Reshaping a minibinder against a carboxypeptidase-like regulatory domain

The target is a carboxypeptidase-like regulatory domain-containing protein from a Sphingobacteriaceae bacterium.

Target sequence: MKRLLYILTALTLSLGTFANDDRNGGKEVTKTVFIKVTDSQGEELAGAKVVLAETGKEYITDFNGQIQITIKTTETLTLKVNSLGYNEVTLKSSELNTFTELSLSSL

The binder is a helical miniprotein of 69 residues, which starts as: EEEIDDEELAEEMKSLPPEDRKKFQRLWRRLRRVLESGEPYSYPSGPPSYADILETMRQVIRVYKERQA

A model of the two together, with the target as the first chain:
């Protein structure tokens, strides 16, 4: 009786520990994120650019204002998001969720 | 509203399904407004030009075609 209850408690602690161990394994791990770029009214911005400052790689939004990028989770990269006629937004790759929405303000 | 004066780009836009062509026309109008009204000081290479707008249109068409394939 007592040992069974103890085992269940230890199991729950172990579950929390394993939740994030593979992310620090030193192995090259990538994540795929989708970025949606809109104006302040929520209108999707086609033709916006996302530039990785460290590599110079560029991505262009489609008609839904969306880009799919694959980045290494072991690195923090700087993303510069701009579109003609809008202010630039700068963010770090560590701030990205699987789906990230950005709004640009007009110049 | 001025016509697109790049023959290759205009031809590509005419080949699009009507719904998609309307999206390209809306993008074109938005980008032209930037030329007509934009403040130029936010751009590292100087203000956007007509050529920059055409290149943006070409980039979006390329992405569109890649996703259709």
């Amino acid at each position: 009786m007592k040992r069974l209850l103890y085992i269940l408690t230890a199991l729950t602690l172990s579950l929390g520990t394993f939740a994030n161990d593979d992310r620090n394994g030193g192995k090259e791990v990538t994540k795929t994120v989708f970025i949606k770029v809109t104006d302040s009214q929520g209108e999707e911005l086609a033709g916006a650019k996302v530039v990785l400052a460290e590599t110079g790689k560029e991505y262009i939004t489609d008609f839904n204002g969306q880009i799919q990028i694959t980045i290494k989770t072991t690195e923090t990269l700087t993303l510069k998001v701009n579109s003609l006629g809008y202010n630039e937004v700068t963010l770090k790759s560590s701030e990205l969720n699987t789906f990230t929405e950005l709004s640009l303000s007009s110049l | 509203e001025e016509e697109i004066d790049d023959e290759e780009l205009a031809e590509e836009m005419k080949s699009l399904p009507p719904e998609d062509r309307k999206k390209f026309q809306r993008l074109w109008r938005r980008l032209r407004r930037v030329l007509e009204s934009g403040e130029p000081y936010s751009y590292p290479s100087g203000p956007p030009s007509y050529a920059d707008i055409l290149e943006t249109m070409r980039q979006v068409i390329r992405v569109y075609k890649e996703r259709q394939a």

The site is mostly loops, edged by short stretches of strand. It includes the target's hydrophobic Ala46, Ile60, Phe63 and Leu84 and its acidic Glu43, Glu44 and Asp62. The binder faces it mainly with its second and third helices. Structures and outcomes here are all computed, so every verdict comes from modelling and none from experiment.

Each mutant is built on the current lead, the best design so far, and compared with it. Mutations are always in the binder, and target residues are marked as such.

What do Phe24Leu, Pro48Val and Val60Leu do to the starting design?

Result: Computed binding goes down, and the model cannot place the mutant reliably. In the lead, Phe24 and Val60 both rest against target Phe63, with Val60 also touching target Ala46, while Pro48 only grazes target Leu84. Removing a ring and enlarging a valine may spoil the fit around that phenylalanine.

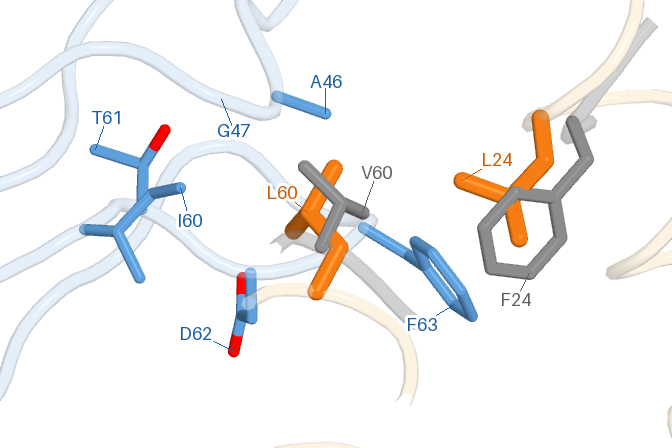
Val60Leu and Phe24Leu near target Ala46 and Phe63, with old side chains gray, new ones orange and target residues blue. Each close-up shows one of several predicted models, with close polar atoms joined by dashes; the discussion ignores those that don't recur across predictions.

How does the binder fare with Arg30Phe, Gln59His and Tyr64Phe?

Result: The set is predicted to be very damaging, leaving no trustworthy pose. Arg30 lies against target Leu45 and hydrogen-bonds to the backbone of target Ala46, a bond phenylalanine's ring cannot make. Gln59 and Tyr64 touch target Ile60 and Phe63 respectively, so any of the mutations could contribute.

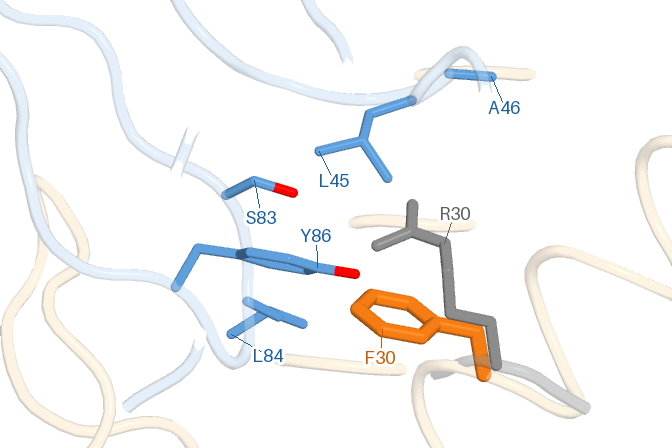
Arg30Phe beside target Leu45, Ala46 and Tyr86.

What follows from Leu27Arg, Ser42Pro and Gln68Asn?

Result: This mutant is predicted to bind more tightly and becomes the current lead. Leu27 offered only nonpolar contact with target Ala46 and Phe63. Arg27 still touches that alanine and adds hydrogen bonds to its backbone and to target Ser83. Arg30 gives up its earlier partners for a salt bridge with target Glu43, and Leu16 reaches target Phe63.

Pro42 touches target Leu107 as serine did, and position 68 has no lasting contact. The new polar bonds are a plausible source of the gain, though no mutation is tested alone.

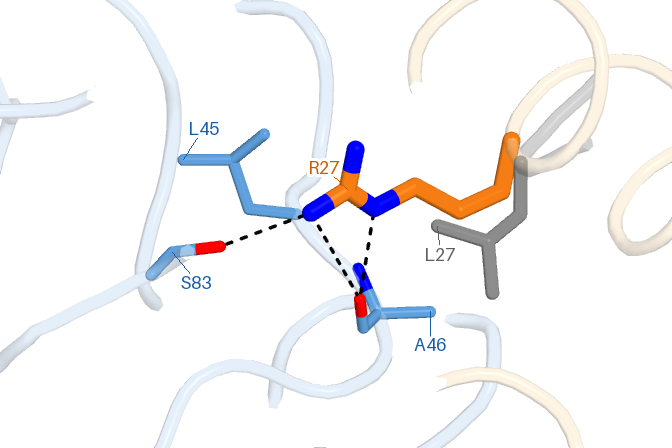
Leu27Arg with target Leu45, Ala46 and Ser83.

What happens with Asp6Lys, Leu35Val and Val63Lys?

Result: Computed binding falls steeply, and no dependable complex emerges. Only Val63 has steady target contacts in the lead, lying against target Ile60 and Asp62. Lysine might seem a natural partner for the aspartate, but it probably covers the isoleucine less well than a compact valine.

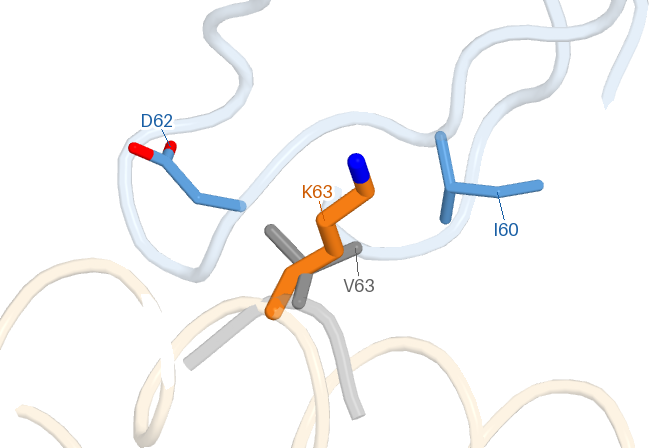
Val63Lys next to target Ile60 and Asp62.

And if Val63Lys comes with Leu31Thr and Ile61Val?

Result: These are predicted to diminish binding greatly, with the pose again unresolved. Besides altering position 63, the mutant puts a short polar side chain where Leu31 meets target Leu84. Ile61 only brushes target Phe63, so the other two mutations are likelier causes.

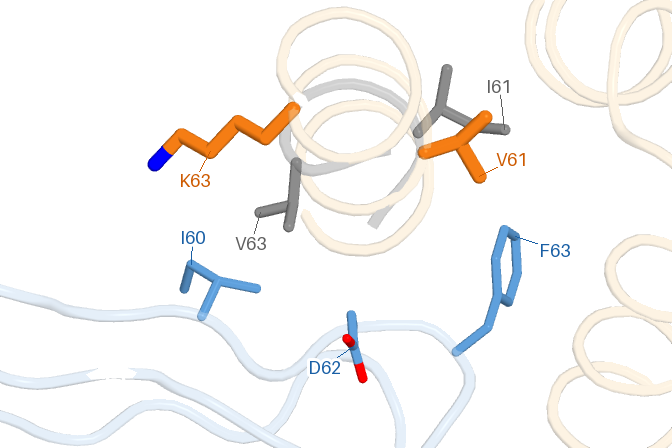
Val63Lys and Ile61Val near target Ile60, Asp62 and Phe63.

What is the effect of Leu16Ala, Arg27Lys and Ile53Met?

Result: The mutant is predicted to bind far more weakly and cannot be positioned with confidence. Lysine keeps the charge of Arg27 but lacks its forked tip, which may be needed to bond with both target Ala46 and Ser83. Alanine also shortens the side chain that reaches target Phe63 from position 16. Ile53 has only a faint contact with target Leu84.

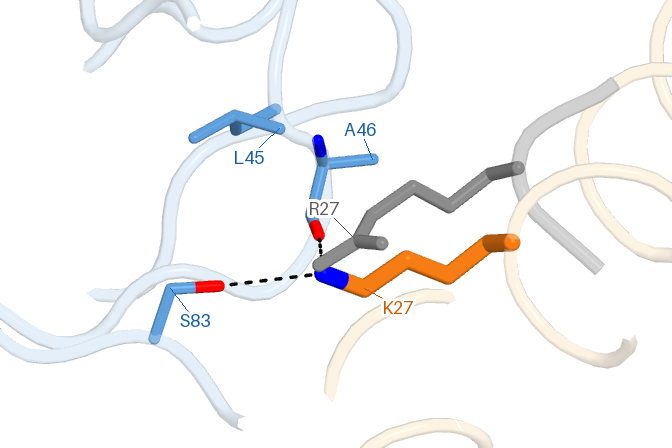
Arg27Lys with target Leu45, Ala46 and Ser83.

How do Arg30Asn, Asp52Tyr and Val60Met turn out?

Result: They are predicted to be strongly deleterious, and no reliable structure results. In the lead, Arg30 forms salt bridges with target Asp39 and Glu43, which asparagine cannot do. Methionine may crowd Val60's place against target Ala46 and Phe63, and tyrosine adds bulk where Asp52 skims target Leu84.

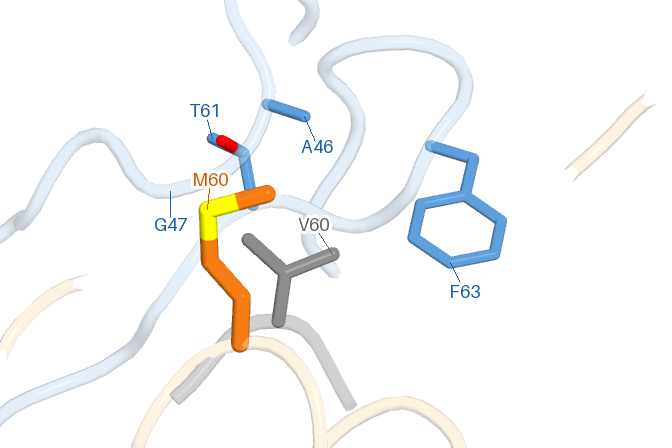
Val60Met near target Ala46, Gly47 and Phe63.

What if Arg30Asn is combined with Thr56Ser and Ala69Gln?

Result: The combination is predicted to be neutral, and the lead stays. Asn30 trades the salt bridges for a hydrogen bond to target Tyr86, Ser56 loosens the threonine's contact with target Gly47, and Gln69 has no steady partner. The salt bridges thus appear dispensable, which shifts suspicion for the previous loss toward Asp52Tyr or Val60Met.

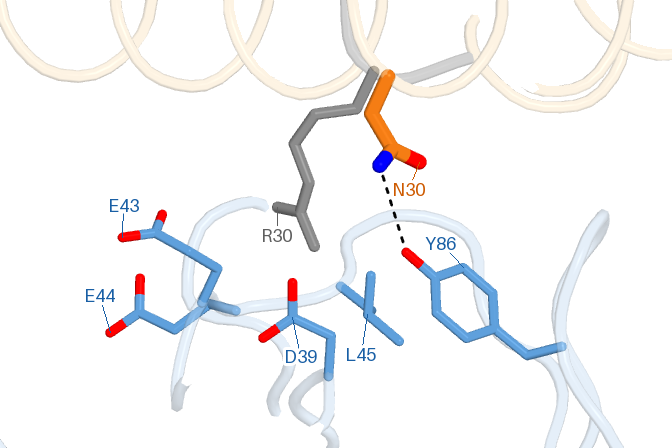
Arg30Asn among target Asp39, Glu43, Glu44 and Tyr86.

Where do Leu16Val, Lys23Asn and Val63Arg take the design?

Result: Computed binding drops sharply, with no convincing placement on the target. Leu16 and Lys23 both lean on target Phe63, and Lys23 also hydrogen-bonds to target Asn64. Shorter replacements may fall short of these partners, while position 63 again receives a long, charged side chain.

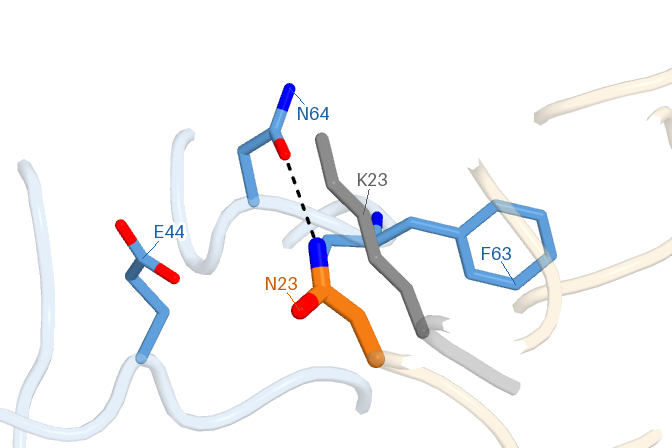
Lys23Asn near target Glu44, Phe63 and Asn64.

What about Arg27Lys with Met57Leu and Arg67Phe?

Result: A large loss of binding is predicted, and the pose is uncertain. The hydrogen bonds of Arg27 are again at risk, and phenylalanine cannot replace the salt bridge from Arg67 to target Asp62. Met57 hardly reaches target Phe63, making the lost arginines the more obvious suspects.

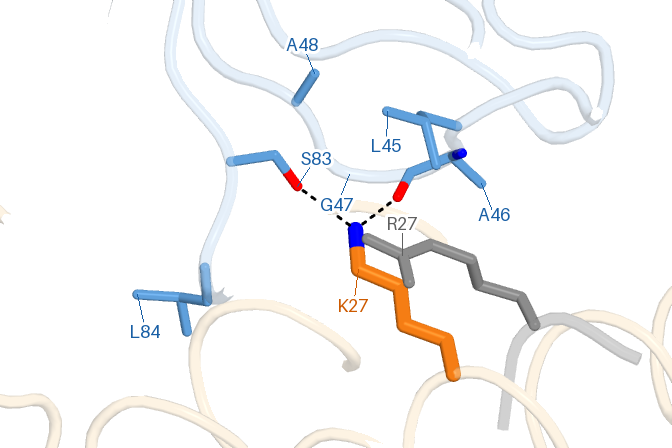
Arg27Lys beside target Ala46, Ser83 and Leu84.

What comes of Thr56Ser and Asn68Gln?

Result: Computed binding goes down. Without threonine's methyl group, Ser56 only grazes target Gly47, and Arg27 and Arg30 lose packing against target Ala46 and Glu43 respectively. Position 68 still has no steady contact. Thr56Ser also appeared in a neutral mutant, so any cost seems to depend on the accompanying mutations.

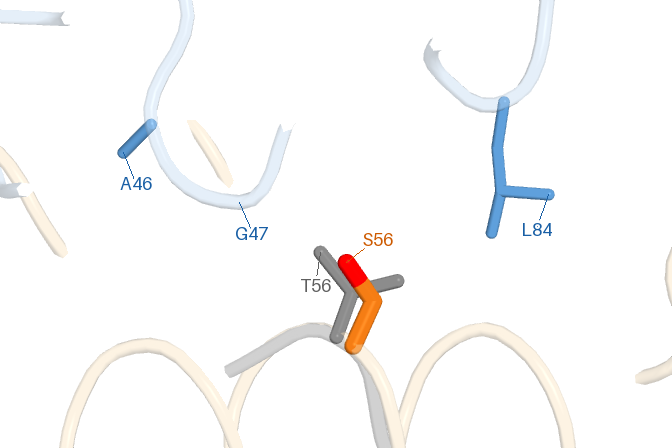
Thr56Ser near target Ala46, Gly47 and Leu84.

How does the pair Leu31Thr and Arg67Gln perform?

Result: It is predicted to be highly damaging, and the model settles on no firm pose. Threonine cuts back the hydrophobic surface offered to target Leu84, and glutamine removes the charge paired with target Asp62. This mutant alone cannot separate the two effects.

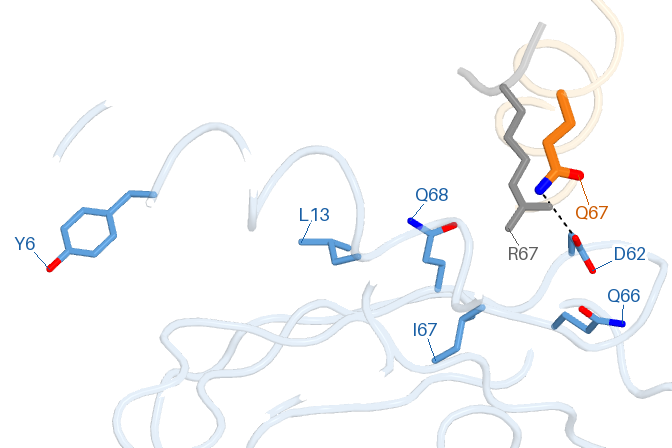
Arg67Gln with target Asp62, Gln66 and Gln68.

What do the loop mutations Pro44Gly and Pro48Val bring?

Result: They are predicted to be tolerated, with binding about the same and the lead unchanged. Val48 sits against target Leu84 as the proline does in this lead, and position 44 has no steady contact either way. Tyr41 and Tyr43 pick up contacts with target Leu84 and Glu88 respectively, without a net gain.

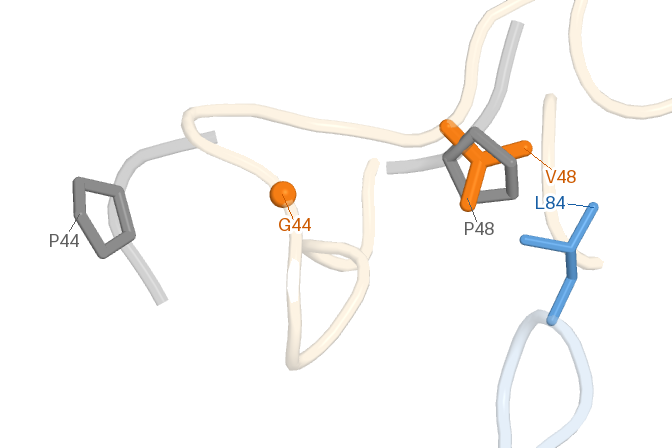
Pro48Val and Pro44Gly with target Leu84.

How do Asp20Glu, Leu31Asp and Val34Leu affect the interface?

Result: The mutant is predicted to bind much more weakly. Glu20 keeps the aspartate's contact with target Phe63, but Asp31 almost loses target Leu84, and Leu34 scarcely meets target Gly85. Arg30 also loses its salt bridge to target Glu43, although Lys23 gains one with target Glu44. A charge facing leucine is a poor match, consistent with the losses in both Leu31Thr mutants.

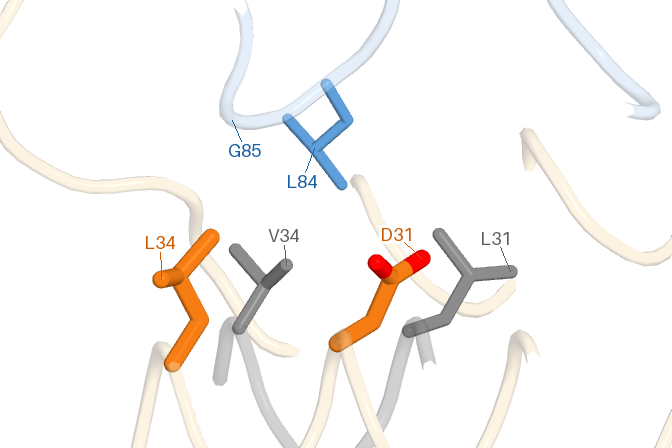
Val34Leu and Leu31Asp near target Leu84 and Gly85.

What happens when Lys23Tyr joins Ile61Val and Arg67Ser?

Result: The set is predicted to diminish binding, and the binder shifts. Tyr23 keeps contact with target Phe63 and exchanges the lysine's bond to target Asn64 for bonds to the backbone of target Glu44 and Ala46. Ser67 leaves target Asp62 for the backbone of target Phe63, while Leu16, Asp20 and Val61 all lose touch with that phenylalanine. The new hydrogen bonds apparently do not repay the lost packing.

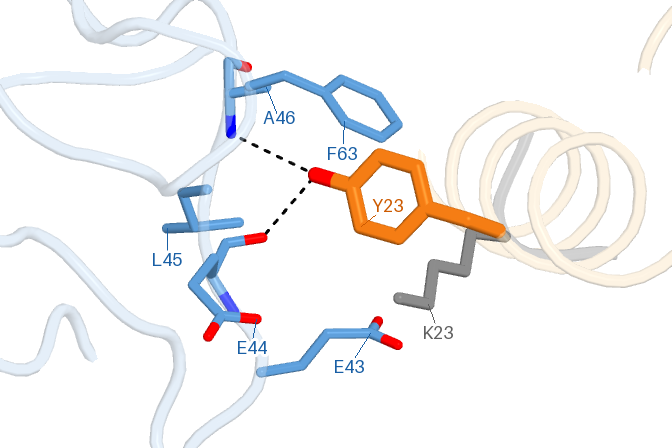
Lys23Tyr among target Glu43, Glu44, Ala46 and Phe63.

What does Val63Lys do alongside Met13Arg?

Result: Computed binding goes far down. Lys63 makes only glancing contact with target Ile60 and forms no salt bridge with target Asp62. Position 13 has no steady target contact before or after, so losing the valine is the likelier cause, though an effect on the binder's fold remains possible.

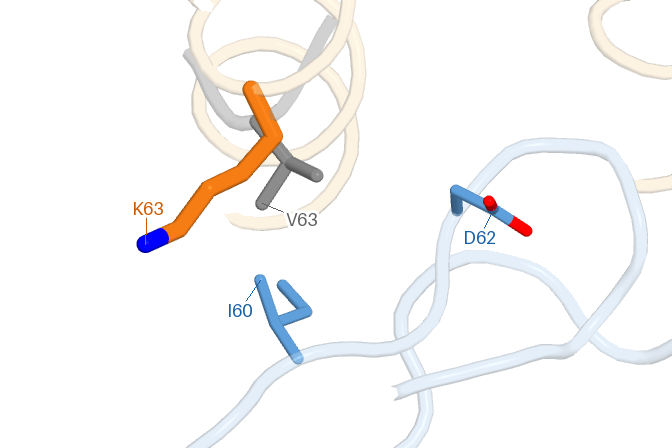
Val63Lys beside target Ile60 and Asp62.

How does Arg67Gln fare with Ala69Gln?

Result: The pair is predicted to boost binding and is carried forward in a new lead. Gln67 stays against target Asp62, replacing the salt bridge with a hydrogen bond, and Tyr43 regains a contact with target Leu107. Gln69 has no steady partner, and the contacts do not fully explain the gain. Since glutamine can serve at 67, Leu31Thr probably drove the loss when those two were paired.

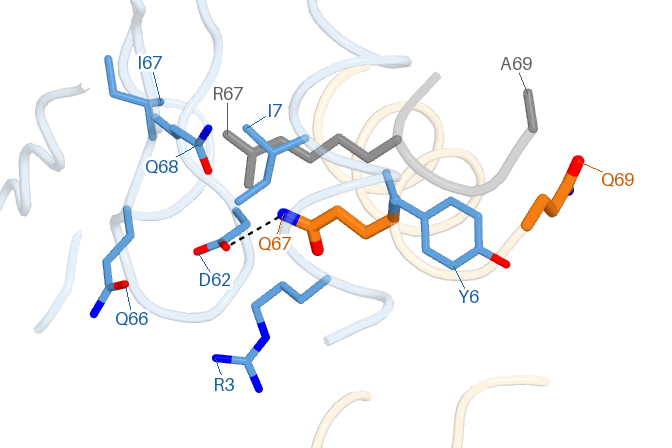
Arg67Gln and Ala69Gln, shown with target Asp62, Gln66 and Gln68.

What is the outcome of Tyr43Arg, Ile61Phe and Val63Glu?

Result: They are predicted to be severely deleterious, with no credible pose. In the lead, Tyr43 hydrogen-bonds to the backbone of target Gly85 and touches target Leu107. Arginine may not reproduce that fit, phenylalanine adds bulk near target Phe63, and Glu63 would put a negative charge beside target Asp62.

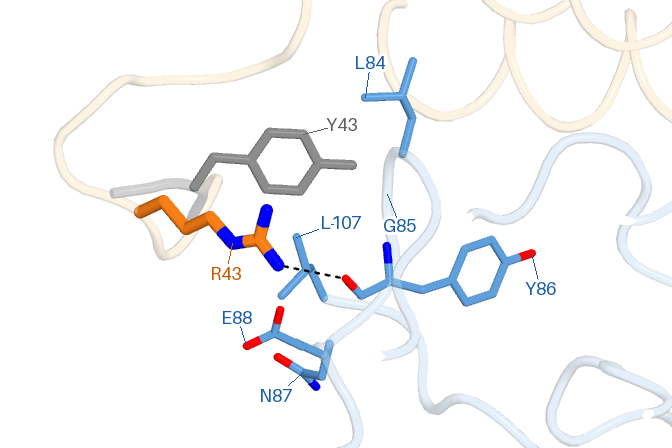
Tyr43Arg near target Gly85, Tyr86 and Leu107.

What do Asp20Glu, Glu39Leu and Pro48Val do together?

Result: Computed binding goes up, and this mutant takes over as lead. Glu20 and Val48 preserve the contacts with target Phe63 and Leu84 respectively, while Leu39 lightly touches target Leu107. Tyr41 gains contact with target Leu84 as Tyr43 loses target Leu107. Extra hydrophobic cover may help, but Tyr41 made the same contact in a neutral mutant, so the cause remains unclear.

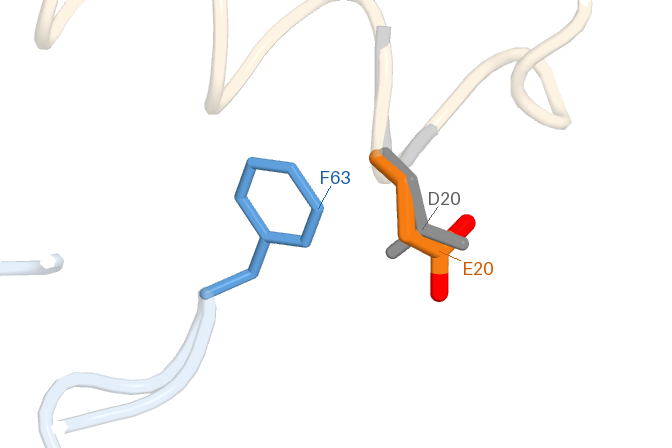
Asp20Glu beside target Phe63.

That mutant is the best design overall, predicted to bind far more tightly than the start, with a confidently modelled interface. It carries Asp20Glu, Leu27Arg, Glu39Leu, Ser42Pro, Pro48Val, Arg67Gln, Gln68Asn and Ala69Gln.

Final sequence: EEEIDDEELAEEMKSLPPEERKKFQRRWRRLRRVLESGLPYPYPSGPVSYADILETMRQVIRVYKEQNQ

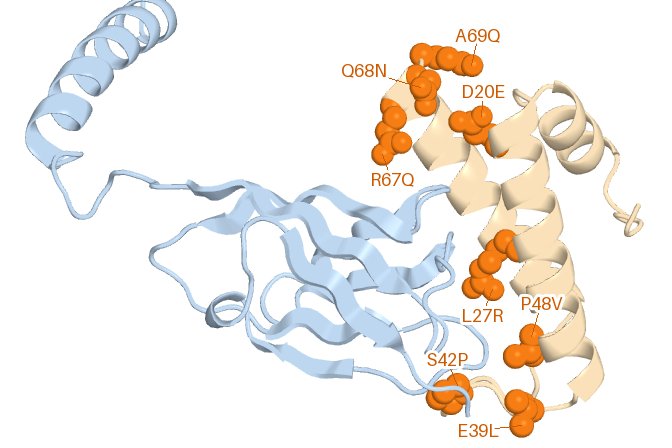
The whole final complex, with the target pale blue, the binder pale orange and side chains that differ from the start as orange spheres.

For this target, the predictions favor close packing around two hydrophobic residues. Target Phe63 is surrounded by the binder's Leu16, Glu20, Lys23, Phe24, Val60 and Tyr64, and target Leu84 by Leu31, Val34, Tyr41 and Val48. Leucine suits position 31, and compact valines suit 60 and 63, the latter covering target Ile60.

Among polar contacts, the predictions favor arginine at 27, bonding to target Ser83 and the backbone of target Ala46, and glutamine at 67, bonding to target Asp62. Arg26 and Arg30 pair with the acidic patch around target Glu43, although asparagine can be tolerated at 30.

The predictions argue against charged residues at 63, polar ones at 31, larger ones at 60 and lysine at 27. Every mutant with one of these loses computed binding, though always in company with other mutations.